# Mutating a nanobody against a DUF305 protein

The target was a DUF305 domain-containing protein from Pseudomonadota: MSLKILALAATLALSATPLFAEDAQMDMSKPMGDHSASSHAFAEANAKMHKDMMLKYSGDTDVDFVRGMIPHHQGAIDMAKIELQYGKDPEIRKLAEAVIKAQEAEIADMQAWLKAHGK

The starting nanobody, numbered sequentially along its chain: QVQLVESGGGLAKPGGSLRLSCVATGTTRPFNLAGWYRQAPGKDRELVAEIMRTGITYYADSVKGRFTISRDDAKNAVYLQMSDLKSEDTAVYYCNIYIPKPGGSKYDFDGYWGQGTRVTVSS

All structures and effects here were computed, not measured, by predicting each complex and comparing the interfaces.

1. The first mutant was Y98->V in CDR3, where the tyrosine lay against target K115 and A116. It was predicted to destabilize the complex. Valine kept those neighbors and added target A112, but a small branched side chain probably covered this part of the helix less well than a broad ring.

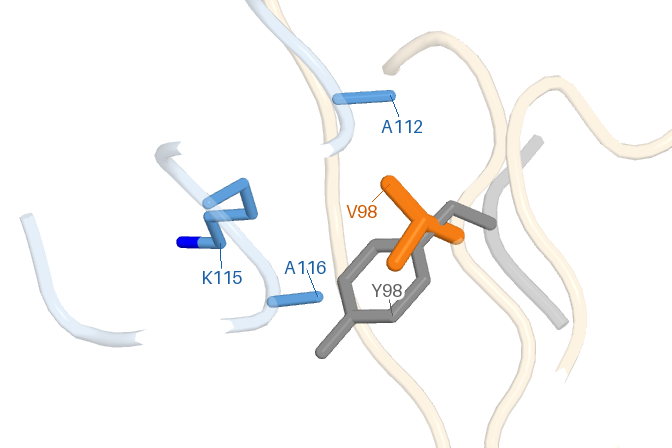
Y98->V beside target A112, K115 and A116, with the old side chain gray, the new one orange and the target blue. Only one of the repeated predictions is pictured each time, with dashes for its possible hydrogen bonds; some don't hold up in repeat predictions, and the text doesn't count them.

2. Next came L33->W + R53->M + K106->T, one in each CDR. L33 touched target A112 and W113, R53's backbone hydrogen-bonded to target D109, and K106 formed a salt bridge with target E104. The prediction was a large destabilization, with no reliable binding arrangement. Crowding by tryptophan or the loss of positive charges could be responsible.

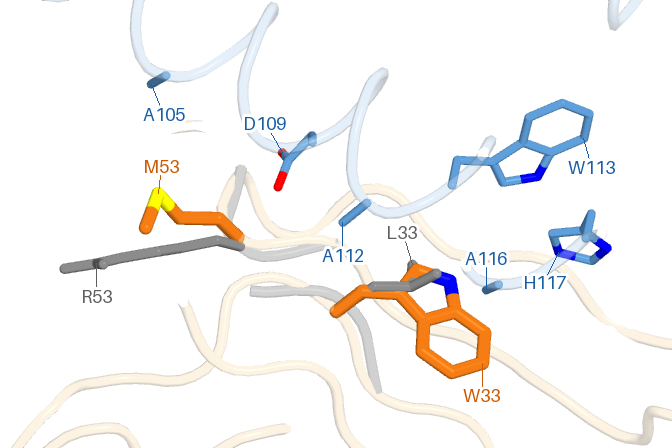
L33->W and R53->M laid onto the earlier pose, near target D109, A112 and W113.

3. F109->Y added a hydroxyl to a CDR3 ring that rested on target A108, Q111 and A112, while its backbone hydrogen-bonded to target K115. Predicted stability was essentially unchanged, and the incumbent stayed. Tyrosine lost A108 but kept the rest, and binder N32 and E50 gained contacts, perhaps compensating.

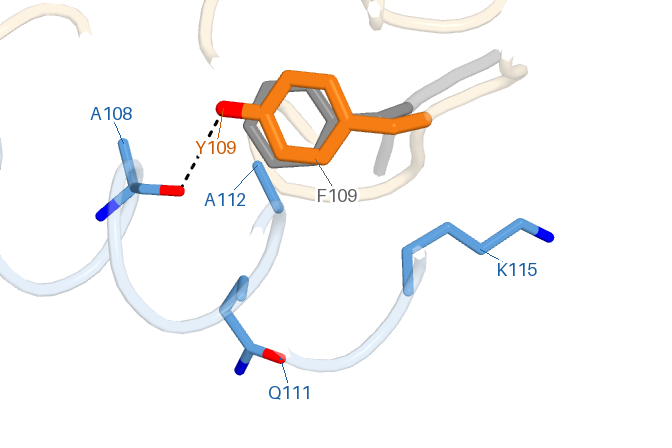
F109->Y with target A108, Q111, A112 and K115.

4. Y98->D put an acid in place of the ring lying against target K115 and A116. This was predicted to destabilize the complex severely, and the nanobody could not be placed with confidence. Despite the nearby lysine, a short, charged side chain was probably a poor substitute for the ring's nonpolar surface.

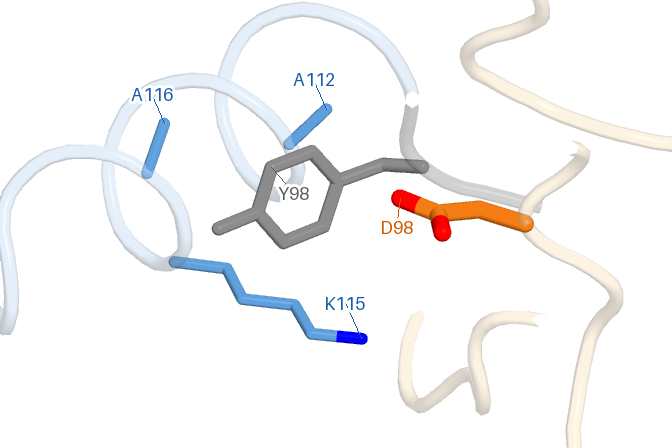
Y98->D with target A112, K115 and A116.

5. In Y107->V, the CDR3 tyrosine covering target I107, A108 and Q111 became smaller. A less stable complex was predicted. Valine reached only Q111, and binder K106 lost its salt bridge to target E104. A new bridge from binder D108 to target K115 apparently did not make up for those losses.

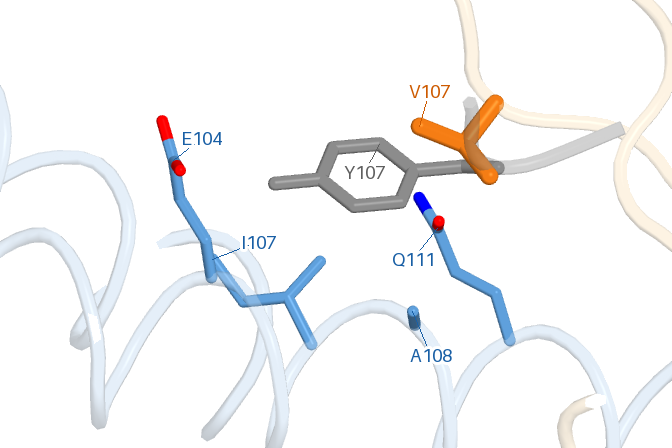
Y107->V with target E104, I107, A108 and Q111.

6. Y98->D + K106->R + F109->V changed the CDR3 residues that met target K115 and A116, E104, and the patch around A112, respectively. Together they were predicted to be strongly destabilizing, leaving the docking uncertain. Y98->D had done that alone, so little could be learned about the other mutations.

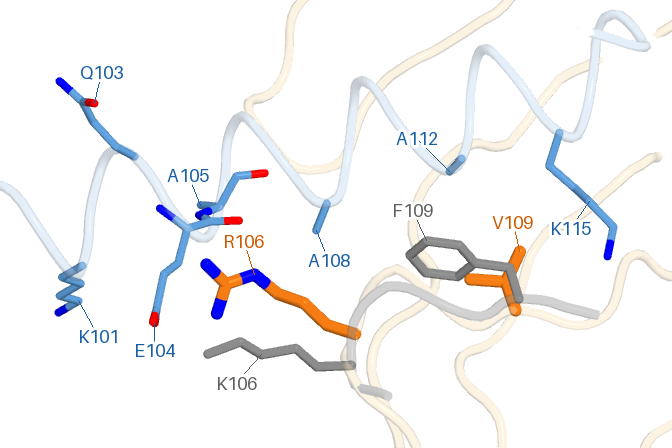
F109->V and K106->R laid onto the earlier pose, near target E104, A108, A112 and K115.

7. P30->I replaced a CDR1 proline that had no consistent contact with the target. The mutation was predicted to stabilize the complex, and this mutant became the incumbent. Isoleucine made no lasting contact either, so the interface did not explain the gain. Removing proline's backbone constraint may have let the loop settle differently.

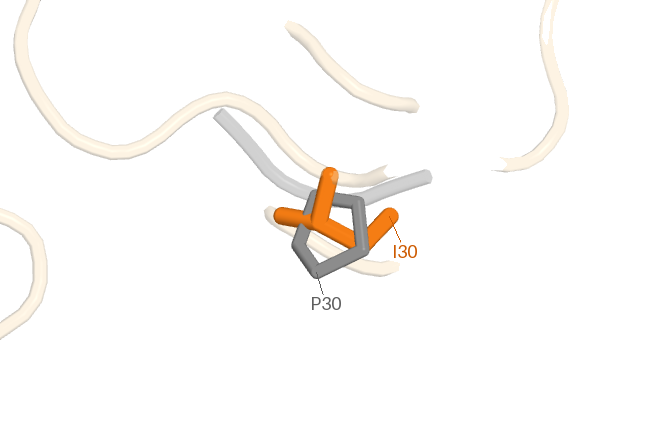
P30->I, with no target residue close enough to draw.

8. On that new background, Y98->R swapped the ring beside target K115 and A116 for a long, positive side chain. The model predicted heavy destabilization and found no convincing fit. Repulsion from K115 may have contributed, but aspartate had also fared badly, pointing to a need for a large, uncharged side chain.

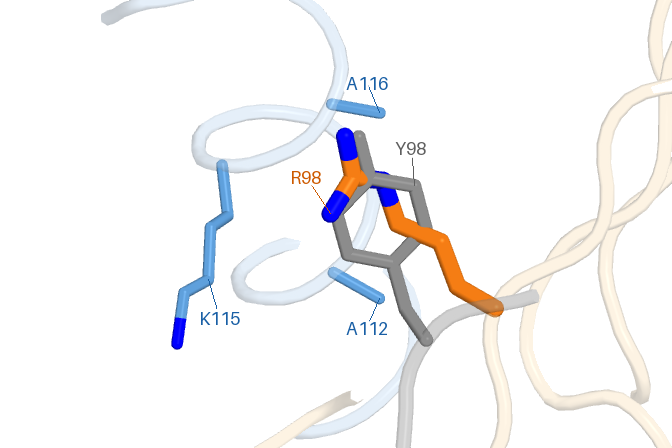
Y98->R with target A112, K115 and A116.

9. F31->I altered another CDR1 residue without steady target contact. It was predicted to destabilize the complex. Isoleucine also stayed off the target, leaving no direct explanation, though the phenylalanine may have supported the loop's shape.

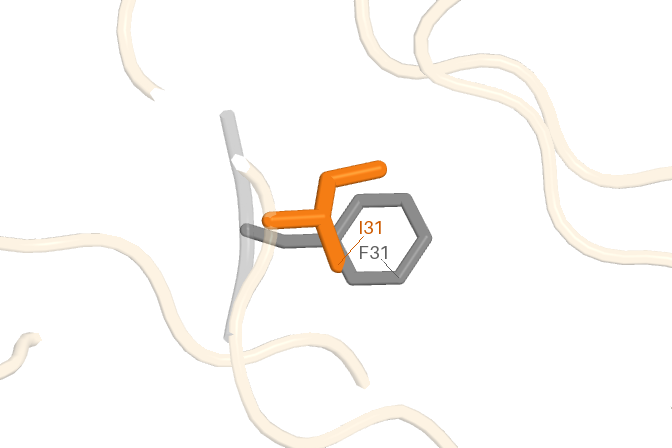
F31->I, with no target residue near enough to show.

10. E50->Y + T54->Y + Y107->D spanned CDR2 and CDR3. E50 hydrogen-bonded to target H117, and Y107 covered target I107, A108 and Q111. T54 touched target A105 and E106 and hydrogen-bonded to target D109 through both backbone and side chain. Predicted stability fell sharply, and no dependable complex emerged. The mutant disturbed polar and nonpolar contacts at once, so no single mutation could be blamed.

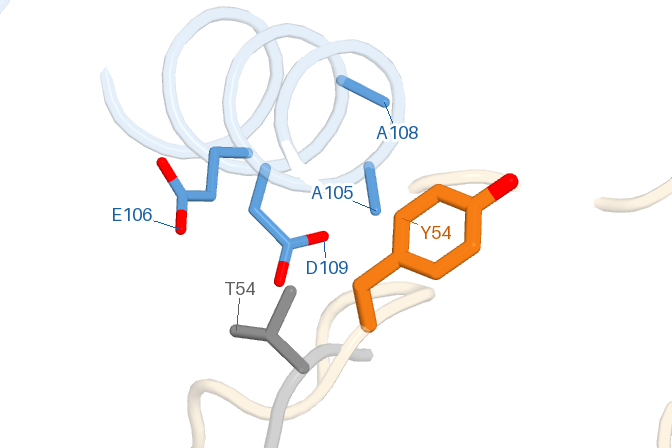
T54->Y with target A105, E106, A108 and D109.

11. N32->Q lengthened a CDR1 amide that only grazed target A108, D109 and A112. This mutant was predicted to stabilize the complex and took over as the incumbent. Glutamine settled against both alanines and hydrogen-bonded to D109. The extra methylene probably supplied the reach that asparagine lacked.

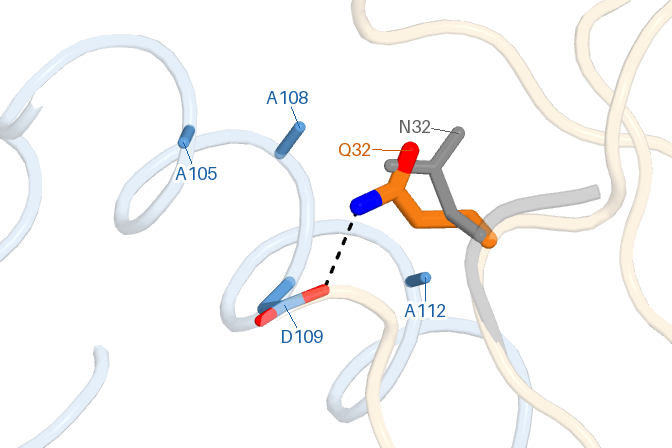
N32->Q with target A105, A108, D109 and A112.

12. Q32->R + Y98->F + Y107->K changed that glutamine, with its bond to target D109, along with the tyrosines on target K115 and A116 and on I107, A108 and Q111. The combination was predicted to be destabilizing. Arginine formed a salt bridge with D109 and phenylalanine kept the tyrosine's contacts, but lysine reached only Q111, and binder F109 lost target A108. The resemblance to Y107->V made that missing ring a plausible, though unproven, cause.

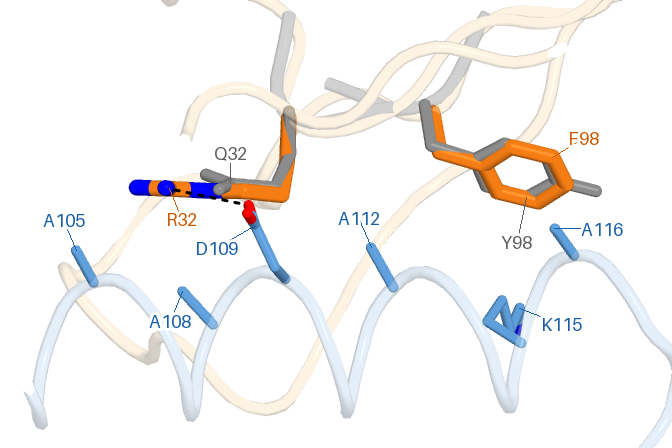
Q32->R and Y98->F with target A108, D109, A112, K115 and A116.

13. M52->K brought a charge to the CDR2 position that nestled against target D109 and W113. A major destabilization was predicted, with no trustworthy placement of the nanobody. Lysine might have paired with D109, but methionine's flexible, nonpolar side chain probably suited the tryptophan better and was less costly to bury.

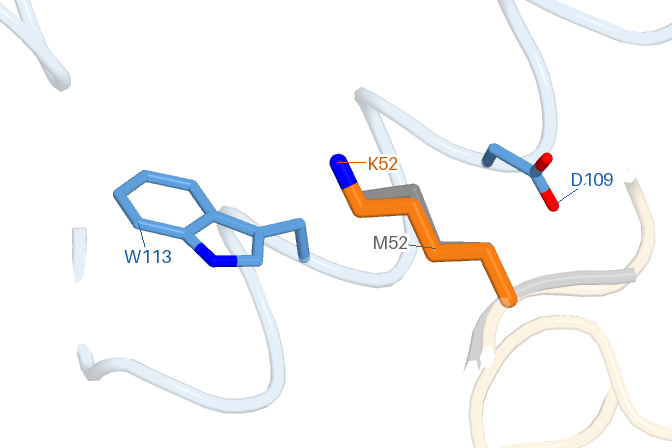
M52->K laid onto the earlier pose, beside target D109 and W113.

14. L33->F + Y107->G + F109->M altered the leucine on target A112 and W113 and the CDR3 rings spanning target I107 to A112. These mutations were predicted to destabilize the complex greatly, and its geometry was left unresolved. Losing both rings probably stripped away much of the packing, although the larger residue at 33 may also have interfered.

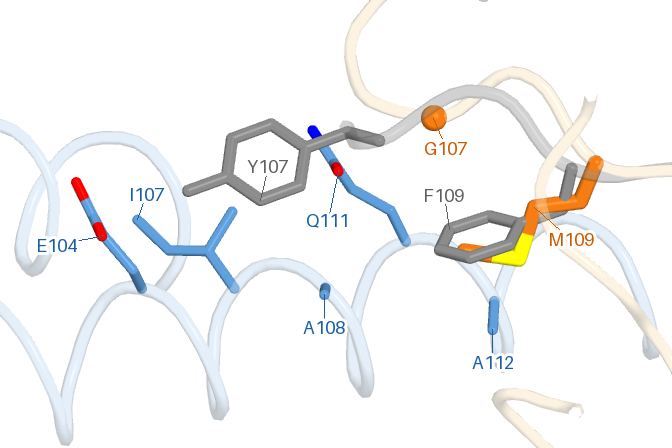
F109->M and Y107->G with target I107, A108, Q111 and A112.

15. Q32->Y placed a ring where glutamine touched target A108 and A112 and hydrogen-bonded to D109. The predicted complex was far less stable. Tyrosine retained only A108, while binder T54 picked up target E106. The rigid ring apparently could not fit against the alanines and engage the aspartate as the slender amide had.

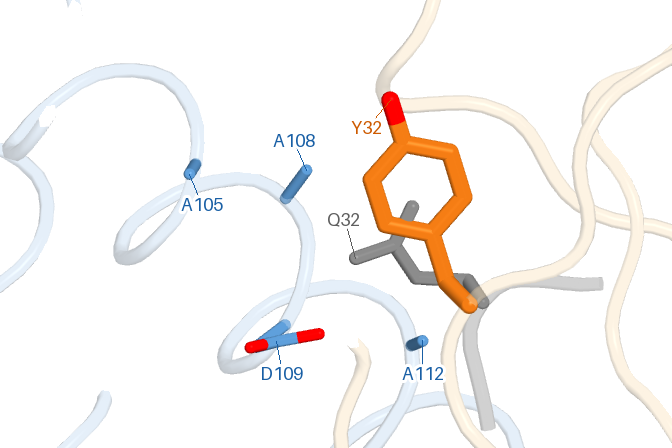
Q32->Y with target A105, A108, D109 and A112.

16. R53->K exchanged basic residues at a CDR2 position whose backbone hydrogen-bonded to target D109. It was predicted to leave stability about the same, so the incumbent remained. The bond persisted, as might be expected for a contact made by the main chain.

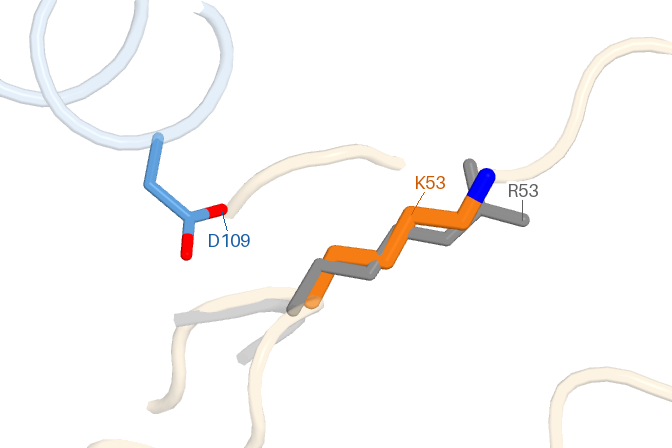
R53->K with target D109.

17. F109->Q substituted an amide for the ring on target A108, Q111 and A112. Here the prediction was destabilization. Glutamine preserved the backbone hydrogen bond to target K115 but otherwise touched only A112. Since tyrosine had been tolerated, the ring's breadth probably mattered.

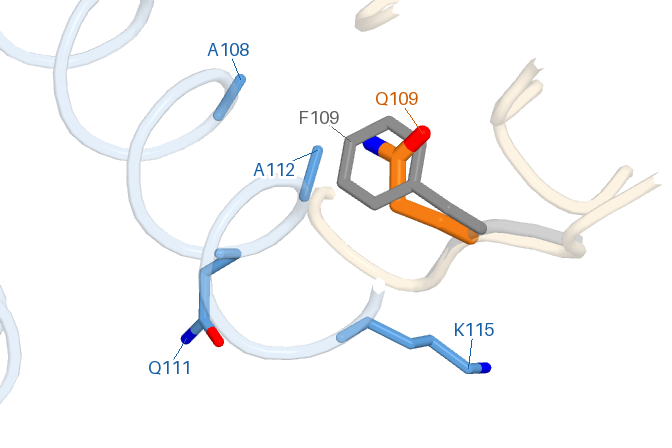
F109->Q with target A108, Q111, A112 and K115.

18. R29->S + T57->I + S105->G changed one residue in each CDR, none in regular contact with the target. The mutant was predicted to stabilize the complex and replaced the incumbent. The new residues made no steady contacts either, but binder K101 no longer sat close to target K115. Relief of that repulsion may have helped, though it had also occurred in destabilizing mutants. No individual mutation could be credited.

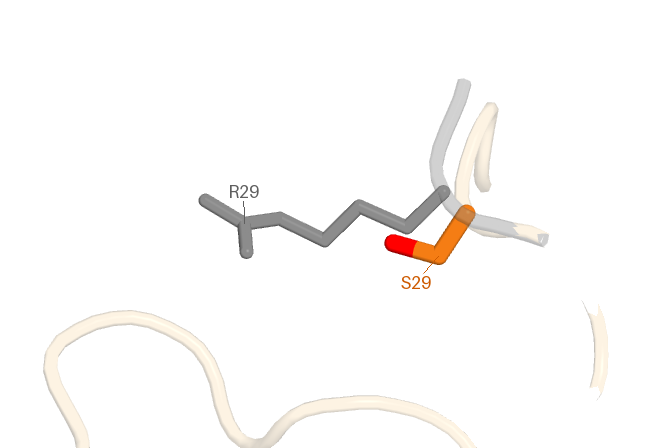
R29->S, with no target residue within drawing range.

The best design overall carried R29->S + P30->I + N32->Q + T57->I + S105->G. It was predicted to form a much more stable complex than the starting nanobody, with a confidently modelled interface.

Its sequence was: QVQLVESGGGLAKPGGSLRLSCVATGTTSIFQLAGWYRQAPGKDRELVAEIMRTGIIYYADSVKGRFTISRDDAKNAVYLQMSDLKSEDTAVYYCNIYIPKPGGGKYDFDGYWGQGTRVTVSS

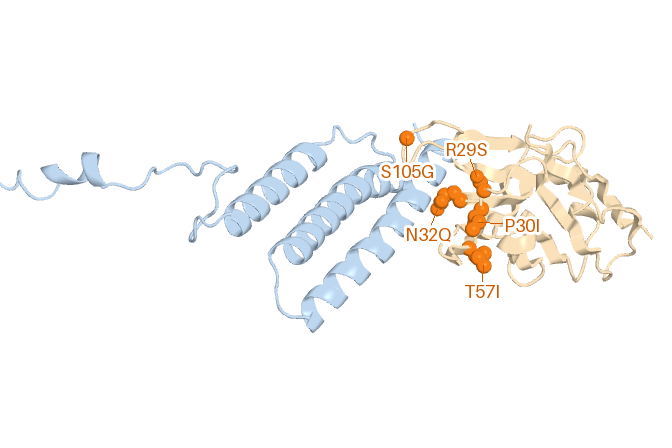
The final complex, with the target pale blue, the nanobody pale orange and side chains that differ from the start as orange spheres.

The predictions favored a binder that covered the target's helix from E104 to H117, laying broad side chains over its alanines. Rings suited binder positions 98, 107 and 109: tyrosine against target K115 and A116, tyrosine over I107, A108 and Q111, and phenylalanine or tyrosine beside Q111 and A112. Binder L33 and M52 added nonpolar contact at target A112 and W113.

Target D109 was the polar hub, held by binder Q32, T54 and the backbone of position 53, where arginine and lysine served equally. At the ends of the site, binder E50 bonded to target H117 and binder K106 paired with target E104, though neither was mutated alone.

The predictions argued against shrinking the CDR3 rings, charging position 98, putting lysine at 52 or tyrosine at 32, and replacing F31 with isoleucine. They favored keeping the main contacts, giving position 32 an amide long enough to reach target D109, and exploring loop positions that did not touch the target.